# Fitting a minibinder to a surface of rings and charges

How does a small protein grip a surface where aromatic rings, acids and bases sit side by side? Covering a ring can be favorable, but burying a polar group costs it its water, and the binder must offer something in return. That was the problem posed by this site, a patch made mostly of loops and strands on a glucosamine inositolphosphorylceramide transferase 1 N-terminal domain-containing protein from Alphaproteobacteria.

The target sequence, possibly one domain of the protein: MTKVDLPKDPWSISIYTGESPLSLSPHPDIAHPALGRAQVNDVPASFIADPFFLHHGNAWHLFFEILNHDRGLGEIGYASSPDVLHWTYQGVVLREAFHLSYPLVFEHAGEIYMVPETLGAGAVRLYRAEPFPMHWVHVADLLSGTLADPTPFHFSGRWWMFGCDTPHTHDHLSLFHADHLFGPWHPHPANPIVARDNRRARPAGRVVSINGVLHRFAQDCGQRYGGAVRAFAISQLTADTYREQECPNNPVLSAAGAGWNGKGMHHVDAQQQSSSRWIAVVDGICHA

The starting minibinder, 85 residues long: MTPKEKLKAYYERSGKFVPSFYGRPSIFLELDDDDDDEDALLAAFQPLLAKVGLGVMAYGNYFVIYLKDPNDPDLKAKLESLLAS

The two are predicted to dock like this:
């Protein structure tokens, strides 16, 4: 791969752990970051970001945005690990004629799906692994329109999806629901969930359940893009009503002031390993 | 440097055209000057660009300049006219 002049201060990916996804800290056994653009060896990467992972078949599978410097567009890269500490980059696994990011992967009904950000398609696309983890097929359009960081989840027998309707200003959040993953999908009557507030609108990772309470994560773009992550507890979610409360310890992730995440952090995908242990993939932008 | 002079310097150093980023024609400018206050520059650039129908956002390690009206064909011309004045 021919080296080109790449931008300074890339985003990188690392592993955090804690007793809760609301109180994460750097994994003690990692020389952070766990993965950076230097490991990307098939395309010239400006940065890597927006990590999602899942455990499947005795391995951890990490999917992430690679901003391809030559194309100016995001592509989805893949790395695997037996232990979350040692990662092997395996290549770009999804590329389109438009920007991709936010590769949220999930299992459903014996299949593995991805819902990336696909704004350039004019639709929220659903991809299915055929086969997992390297080959992905566009199988449906879930919604028409432009929705940044689409975040589907299943709860109480129904599918839900958050997304930011304002990809350039990061300040409007909508919610959608469906009886089935493939739809039809419908806007929630409480929309907009967030209006004109770029500190709590743009999604920053998978919705999680903490002791039976759903939590969503949002990028805090108030001082700068990519500055921090905030969490919100969802106290009511039905087809007709939505209520949330800001968590007391926000931001749950923020800039370290120096090093690999010195300028900011904007993403978390957390998975519960036991009743008292969570592990998460996060990203950060360095401050050289 | 004035904000306009700084924007011109970024454009000349690293301006890259992307035909359809977030559904809009865009120009990427690299964020690679360690001495700059990037948040202050973004805030200063927004009103300048708005005068010619352009927006700006931060994305990754870039400033991204975009057409507010995605059907307007003149992104580069609008930016260069602003910078020349």
């Amino acid at each position: 791969m021919t080296k080109v002049d790449l931008p300074k201060d890339p985003w990188s990916i690392s592993i955090y752990t804690g007793e809760s996804p609301l109180s994460l800290s750097p994994h003690p056994d990692i020389a952070h970051p766990a993965l950076g653009r230097a490991q990307v060896n098939d395309v010239p990467a400006s940065f890597i970001a927006d990590p999602f992972f899942l455990h499947h078949g005795n391995a951890w599978h990490l999917f992430f945005e690679i901003l391809n410097h030559d194309r100016g567009l995001g592509e989805i890269g893949y790395a695997s690990s037996p232990d979350v500490l040692h990662w092997t980059y395996q290549g770009v696994v999804l590329r389109e004629a438009f920007h991709l990011s936010y590769p949220l992967v999930f299992e459903h009904a014996g299949e593995i799906y991805m819902v990336p950000e696909t704004l350039g398609a004019g639709a929220v696309r659903l991809y299915r692994a055929e086969p997992f983890p390297m080959h992905w097929v566009h199988v449906a359009d879930l919604l028409s329109g432009t929705l940044a960081d689409p975040t589907p989840f299943h709860f109480s027998g129904r599918w839900w999806m958050f997304g930011c309707d304002t990809p350039h200003t990061h300040d409007h959040l909508s919610l959608f629901h469906a009886d089935h993953l493939f739809g039809p999908w419908h806007p929630h009557p409480a929309n907009p969930i967030v209006a004109r507030d770029n500190r709590r609108a743009r999604p920053a990772g998978r919705v999680v359940s903490i002791n039976g309470v759903l939590h969503r994560f949002a990028q805090d773009c108030g001082q700068r893009y990519g500055g921090a992550v905030r969490a919100f507890a969802i106290s009511q979610l039905t087809a007709d009503t939505y209520r949330e409360q800001e968590c007391p310890n926000n931001p749950v992730l923020s800039a370290a002031g120096a090093g690999w995440n010195g300028k900011g952090m904007h993403h978390v995908d957390a998975q519960q390993q036991s009743s008292s242990r969570w592990i998460a993939v996060v990203d950060g932008i360095c401050h050289a | 440097m004035t904000p306009k002079e700084k924007l011109k310097a970024y454009y000349e150093r690293s301006g890259k055209f992307v035909p359809s980023f977030y559904g809009r024609p865009s120009i990427f400018l690299e964020l690679d000057d360690d001495d700059d206050d990037e948040d202050a520059l973004l805030a200063a650039f927004q009103p300048l660009l708005a005068k010619v129908g352009l927006g700006v956002m931060a994305y990754g390690n870039y400033f991204v300049i975009y057409l507010k009206d995605p059907n307007d064909p003149d992104l580069k011309a609008k930016l260069e006219s602003l910078l020349a004045s």

All structures and binding effects here were computed, not measured in experiments.

In the starting model, the binder's Y22 reached from a loop toward the target's H99, E117 and R202. The binder's Y59 lay among the target's F47, H99 and Y225, and its Y62 met the target's P7, S46 and L67. A script chose the replacements, making each variant from the running best. Below, target residues are always identified as such; all others belong to the binder.

## 1. E30D and E38R

Predicted binding after E30D and E38R was sharply reduced, and the starting design stayed the running best. E30, on the second strand, had rested against the target's P7, while E38, on the second helix, had formed salt bridges with the target's R224 and K263. The variant could not be placed reliably. An arginine facing two positive side chains plausibly caused repulsion, although the shortened acid at position 30 may have contributed.

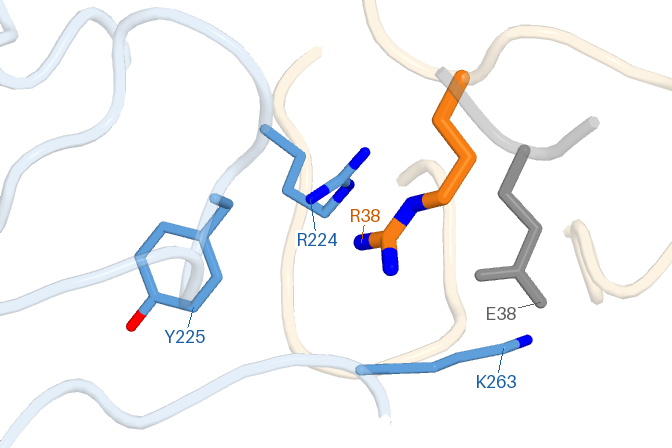
E38R beside the target's R224, Y225 and K263, with the old side chain in gray, the new one in orange and target residues in blue. Throughout, dashed lines are the polar contacts of just the one model drawn; the text counts only contacts that most of the models share.

## 2. K16N and S20Q

The sequence containing K16N and S20Q was predicted to bind far more loosely and was dropped. K16, on the first strand, had hydrogen-bonded to the backbone of the target's H69, and the loop residue S20 had grazed the target's L73. Asparagine lacks lysine's reach, but with no trustworthy structure for the variant, neither replacement could be singled out.

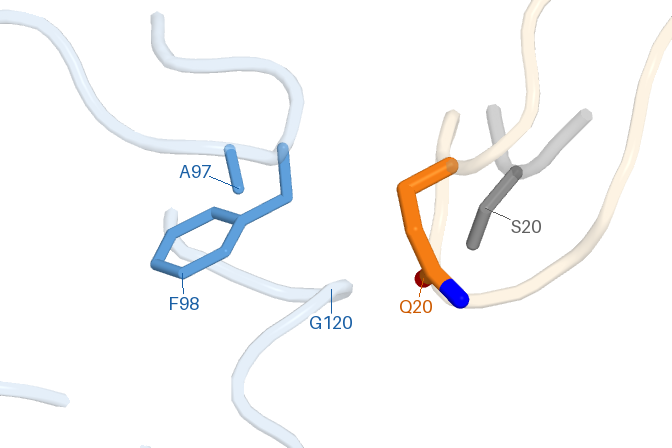
S20Q with the target's A97, F98 and G120.

## 3. E30A

With E30A, modelled binding improved, and this variant became the running best. Alanine lay against the target's P7, just as glutamate had. A methyl group suits a nonpolar proline ring and brings no charge to shield from water, but the preserved contact did not itself explain the gain.

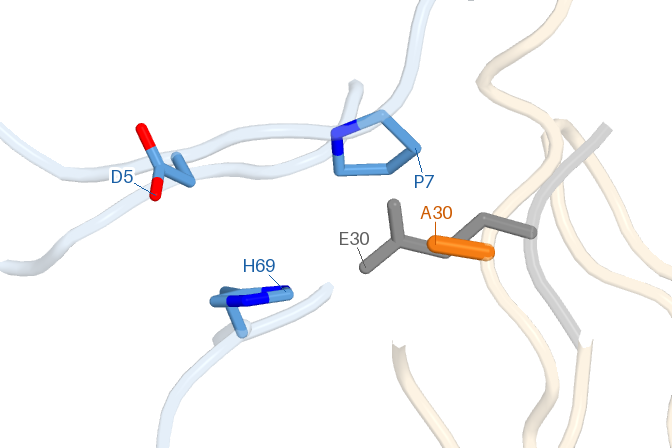
E30A with the target's D5, P7 and H69.

## 4. S20K

Computed binding after S20K was about the same, so the replacement was not kept. Where serine had only brushed the target's L73, the longer lysine reached the target's G120, lying against it and hydrogen-bonding to its backbone. Such a bond may do little more than replace one with water.

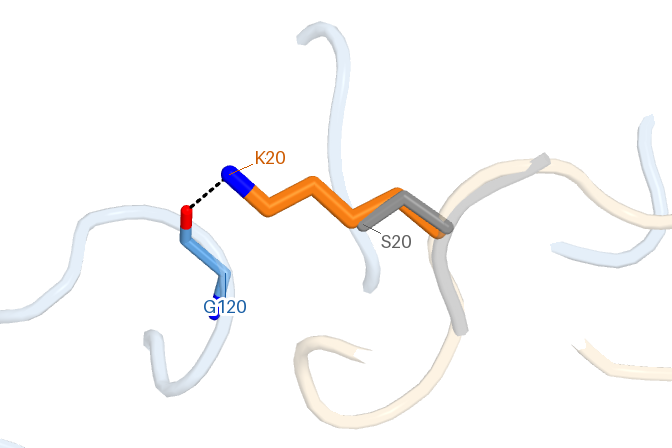
S20K with the target's G120.

## 5. A30Y

The variant carrying A30Y was expected to bind much more weakly, and alanine stayed. Its modest contact with the target's P7 gave way to a complex too uncertain to interpret. A reasonable inference was that this strand position lacked room for a bulky, rigid ring.

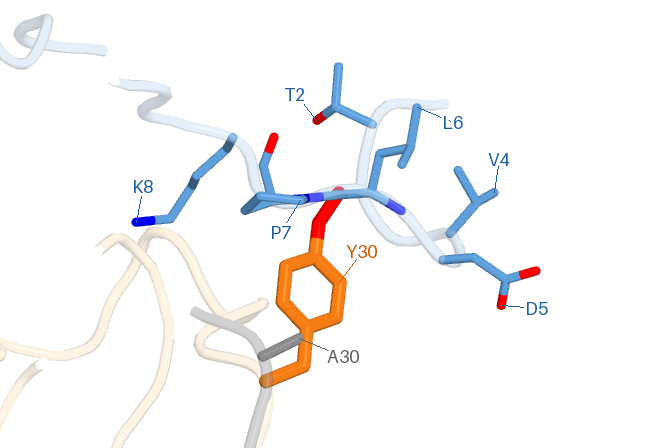
A30Y with the target's T2, V4, D5, L6, P7 and K8.

## 6. L31E

For L31E, the prediction was that binding held, leaving the running best unchanged. L31, in a loop, had shared a backbone-to-backbone hydrogen bond with the target's K8, which glutamate scarcely reached. Elsewhere, Y22 gained a hydrogen bond to the target's E117 and Y59 settled against the target's E65, perhaps offsetting the loss.

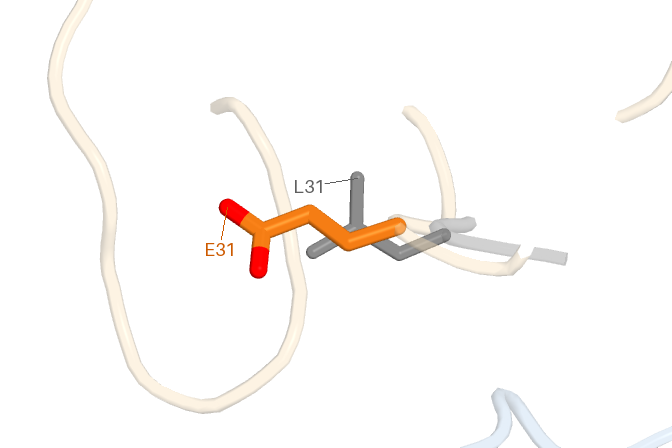
L31E, with no target residue near enough to be drawn.

## 7. L31F

Predicted binding after L31F was reduced, and leucine was retained. The backbone hydrogen bond to the target's K8 disappeared again, and phenylalanine only skimmed the target's P7 and K8. This time nothing was gained elsewhere, which may account for the difference from glutamate. Even a backbone bond can depend on the side chain that helps position the loop.

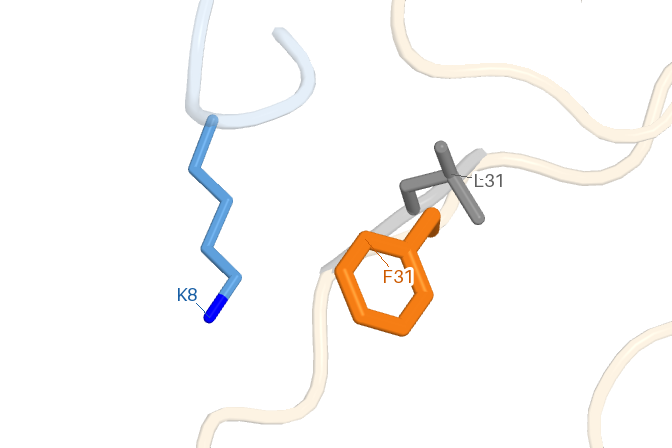
L31F with the target's K8.

## 8. V18Y and Y22P

The sequence containing V18Y and Y22P bound far more loosely in the prediction and was set aside. V18, on the first strand, had been at the fringe of the target's R71, G72 and L73. Y22 had nestled among the target's H99, E117, L119, P167 and H168 and hydrogen-bonded to the target's R202.

No dependable arrangement emerged for the variant. Proline removes both the aromatic ring and the hydroxyl while constraining the backbone, making it a likely culprit, although crowding at position 18 could not be excluded.

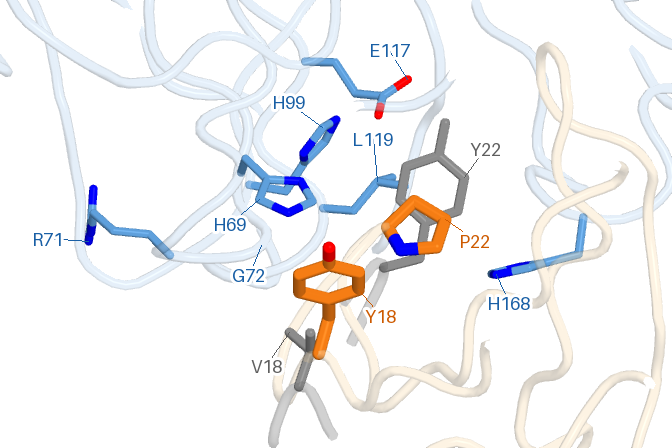
Y22P and V18Y with the target's H69, R71, G72, H99, E117, L119 and H168.

## 9. F28L

With F28L, computed binding strengthened, and the replacement joined E30A in the running best. Both side chains lay against the target's G72 from the second strand. Elsewhere, new packing appeared between V18 and the target's L73, Y22 and the target's R202, and Y59 and the target's E65, while K16 lost its bond to the backbone of the target's H69. The smaller leucine may have let the two surfaces settle together more closely.

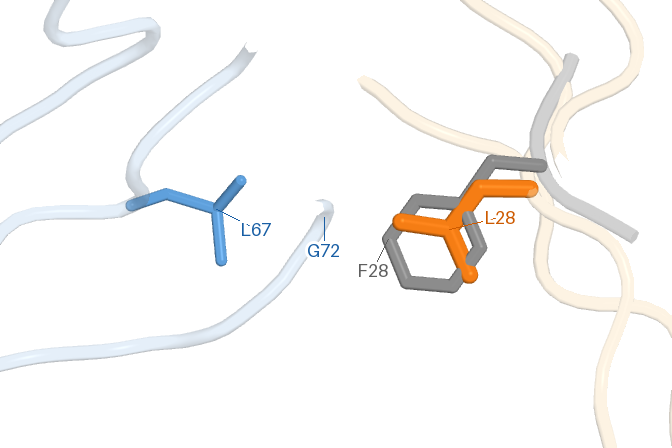
F28L with the target's L67 and G72.

## 10. A30E

Modelled binding after A30E was essentially unchanged, so alanine remained. The restored glutamate touched the target's P7 and hydrogen-bonded to the target's H69, but Y62 lost its own bond to that histidine. L31 lost its backbone bond to the target's K8, and D34 stopped packing against that lysine and sat near the like-charged D9 of the target.

The new bond seemingly came at a matching price. Alanine had outperformed glutamate before F28L, so its advantage appeared to depend on its neighbors.

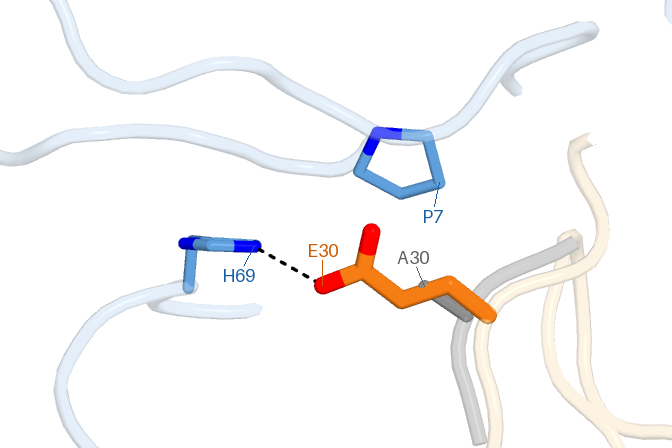
A30E with the target's P7 and H69.

## 11. Y22E and A58D

The sequence containing Y22E and A58D was predicted to bind about as tightly as the running best and was not adopted. Of tyrosine's broad packing, glutamate kept only the contact with the target's L119. It formed a salt bridge with the target's R202, though close to the target's negatively charged E117.

On the third strand, A58 had hardly reached the target's Y225; aspartate leaned on it and paired with the target's R224. Y59 lost its packing against the target's E65. The new salt bridges may have compensated for the missing ring, but neither replacement was tested alone.

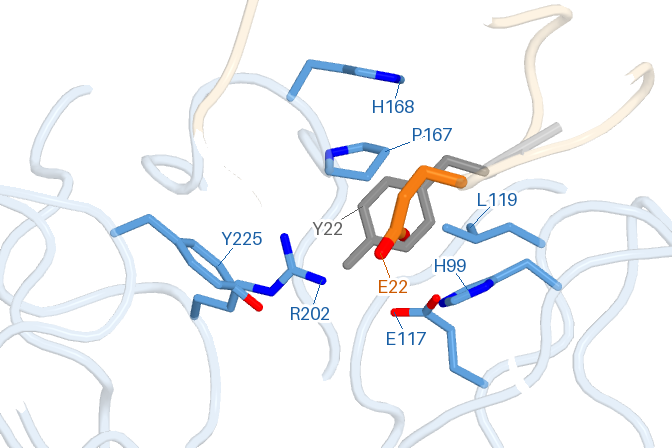
Y22E with the target's H99, E117, L119, P167, H168, R202 and Y225.

## 12. S20K and A58L

For S20K with A58L, predicted binding improved, and both entered the running best. Serine had made only glancing contacts, whereas K20 lay against the target's F98 and formed a backbone-to-backbone hydrogen bond with the target's H99. Leucine, like alanine, just brushed the target's Y225, and now also the target's R224.

Around the target's K8, L31 gained packing and D33 and D36 gained backbone hydrogen bonds, while D34 lost its packing and salt bridge. Since S20K alone had been neutral earlier, the gain may have come from A58L, from the pair, or from lysine acting differently after F28L.

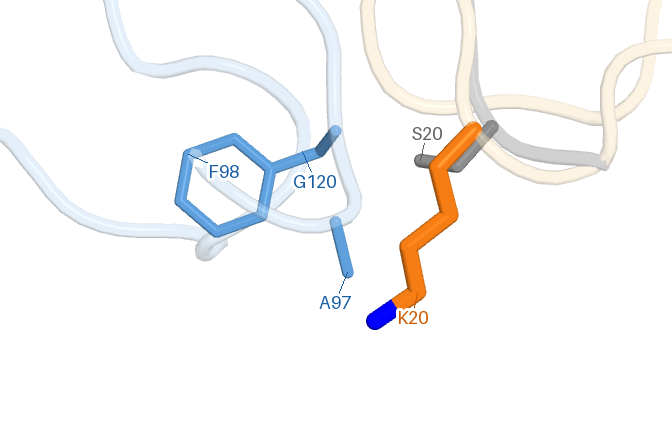
S20K with the target's A97, F98 and G120.

## 13. L28I and Y62F

Computed binding after L28I and Y62F fell steeply, and both were discarded. L28 had covered the target's G72. Y62, on the fourth strand, had sat against the target's P7, S46, L67 and H69, hydrogen-bonding to that serine and histidine.

The variant's position on the target was uncertain. Phenylalanine has no hydroxyl for such bonds, and isoleucine branches closer to the backbone than leucine, so either replacement could have spoiled the fit.

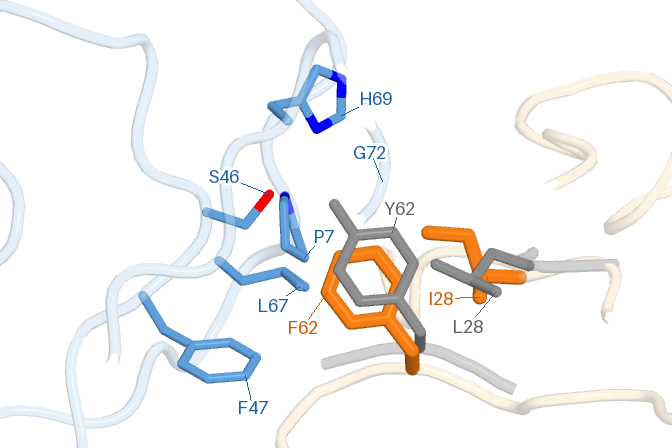
Y62F and L28I with the target's P7, S46, F47, L67, H69 and G72.

## 14. L58V and Y59W

The variant carrying L58V and Y59W was expected to bind far less tightly and was rejected. Valine stayed as peripheral as leucine. Tryptophan still met the target's F47, H99 and Y225 and reached the target's L67, but lost tyrosine's hydrogen bonds to the target's E65 and H99. The recently gained contacts of L31, D33 and D36 with the target's K8 also vanished.

A larger ring apparently could not substitute for a well-placed hydroxyl, though valine may have shared responsibility.

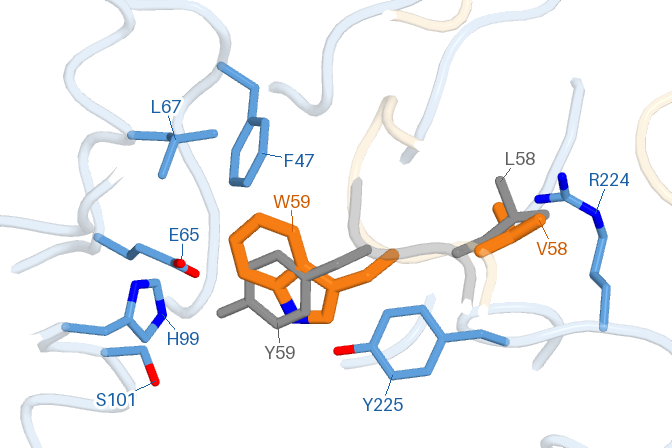
Y59W and L58V with the target's F47, E65, L67, H99, S101, R224 and Y225.

## 15. M57I and N61D

With M57I and N61D, modelled binding worsened greatly, and the running best stood. Isoleucine preserved methionine's contact with the target's H168. The loop residue N61 had hydrogen-bonded to the backbone of the target's K8 and S46; aspartate lost those bonds and sat against the target's P7 and D9. K20 gained packing on the target's G120, but Y22, A30 and L31 each lost some.

Exchanging an amide that donates hydrogen bonds for an acid beside another acid was the likelier cause, although it was not isolated.

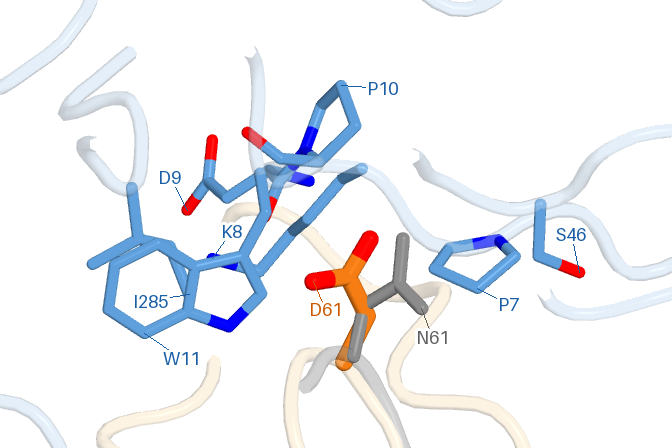
N61D with the target's P7, K8, D9, P10, W11, S46 and I285.

## 16. E38D

Predicted binding after E38D was little changed, and glutamate stayed. E38 had formed salt bridges with the target's K8, R224 and K263, while lying near the target's D9. The shorter aspartate kept only the bridge to the target's K263 but escaped that like charge, and K20 gained a hydrogen bond to the backbone of the target's G120. These effects may have roughly cancelled.

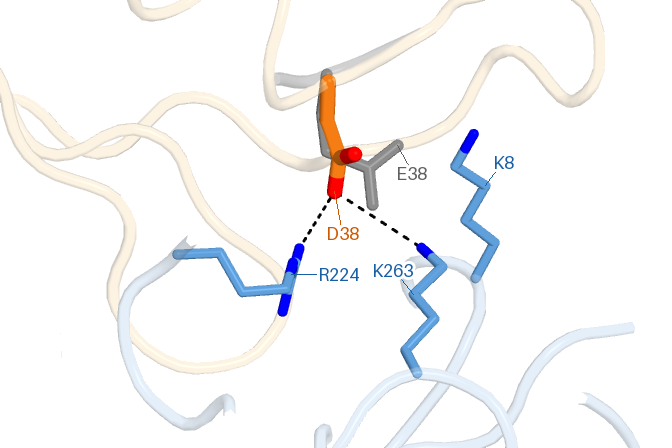
E38D with the target's K8, R224 and K263.

## What the predictions favored

The overall best design came from variant 12. It carried S20K, F28L, E30A and A58L, and was predicted to bind far better than the start, with a confidently modelled interface.

Its sequence: MTPKEKLKAYYERSGKFVPKFYGRPSILLALDDDDDDEDALLAAFQPLLAKVGLGVMLYGNYFVIYLKDPNDPDLKAKLESLLAS

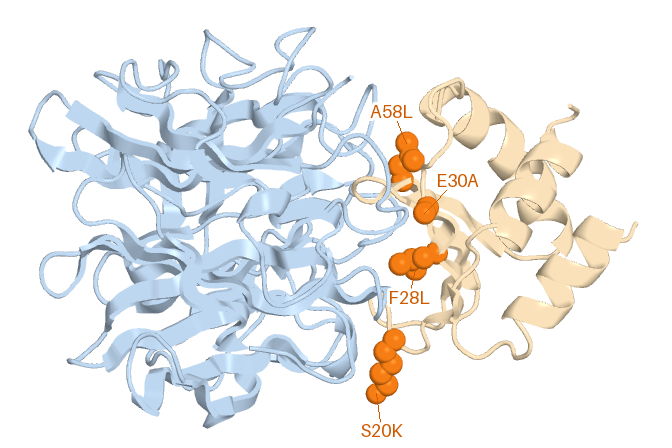
The whole final complex, with the target in pale blue, the binder in pale orange and the side chains that differ from the start as orange spheres.

Three binder tyrosines carried much of the modelled interface, each combining packing with hydrogen bonds: Y22 to the target's R202, Y59 to the target's E65 and H99, and Y62 to the target's S46 and H69. Glutamate was tolerated at position 22 when accompanied by A58D. The predictions also favored keeping an amide at 61 and an acid at 38, facing the target's basic residues. These preferences rested largely on paired replacements.

Around that core, the predictions favored leucine over phenylalanine at 28 and 31, lysine at 20 together with leucine at 58, and alanine at 30, where glutamate did equally well in a later setting. They argued against tyrosine at 30 and, less certainly, against proline at 22, a positive charge at 38, an acid at 61, or losing the hydroxyl at 59 or 62. The favored binder kept its central hydrogen bonds and surrounded them with side chains modest enough to fit.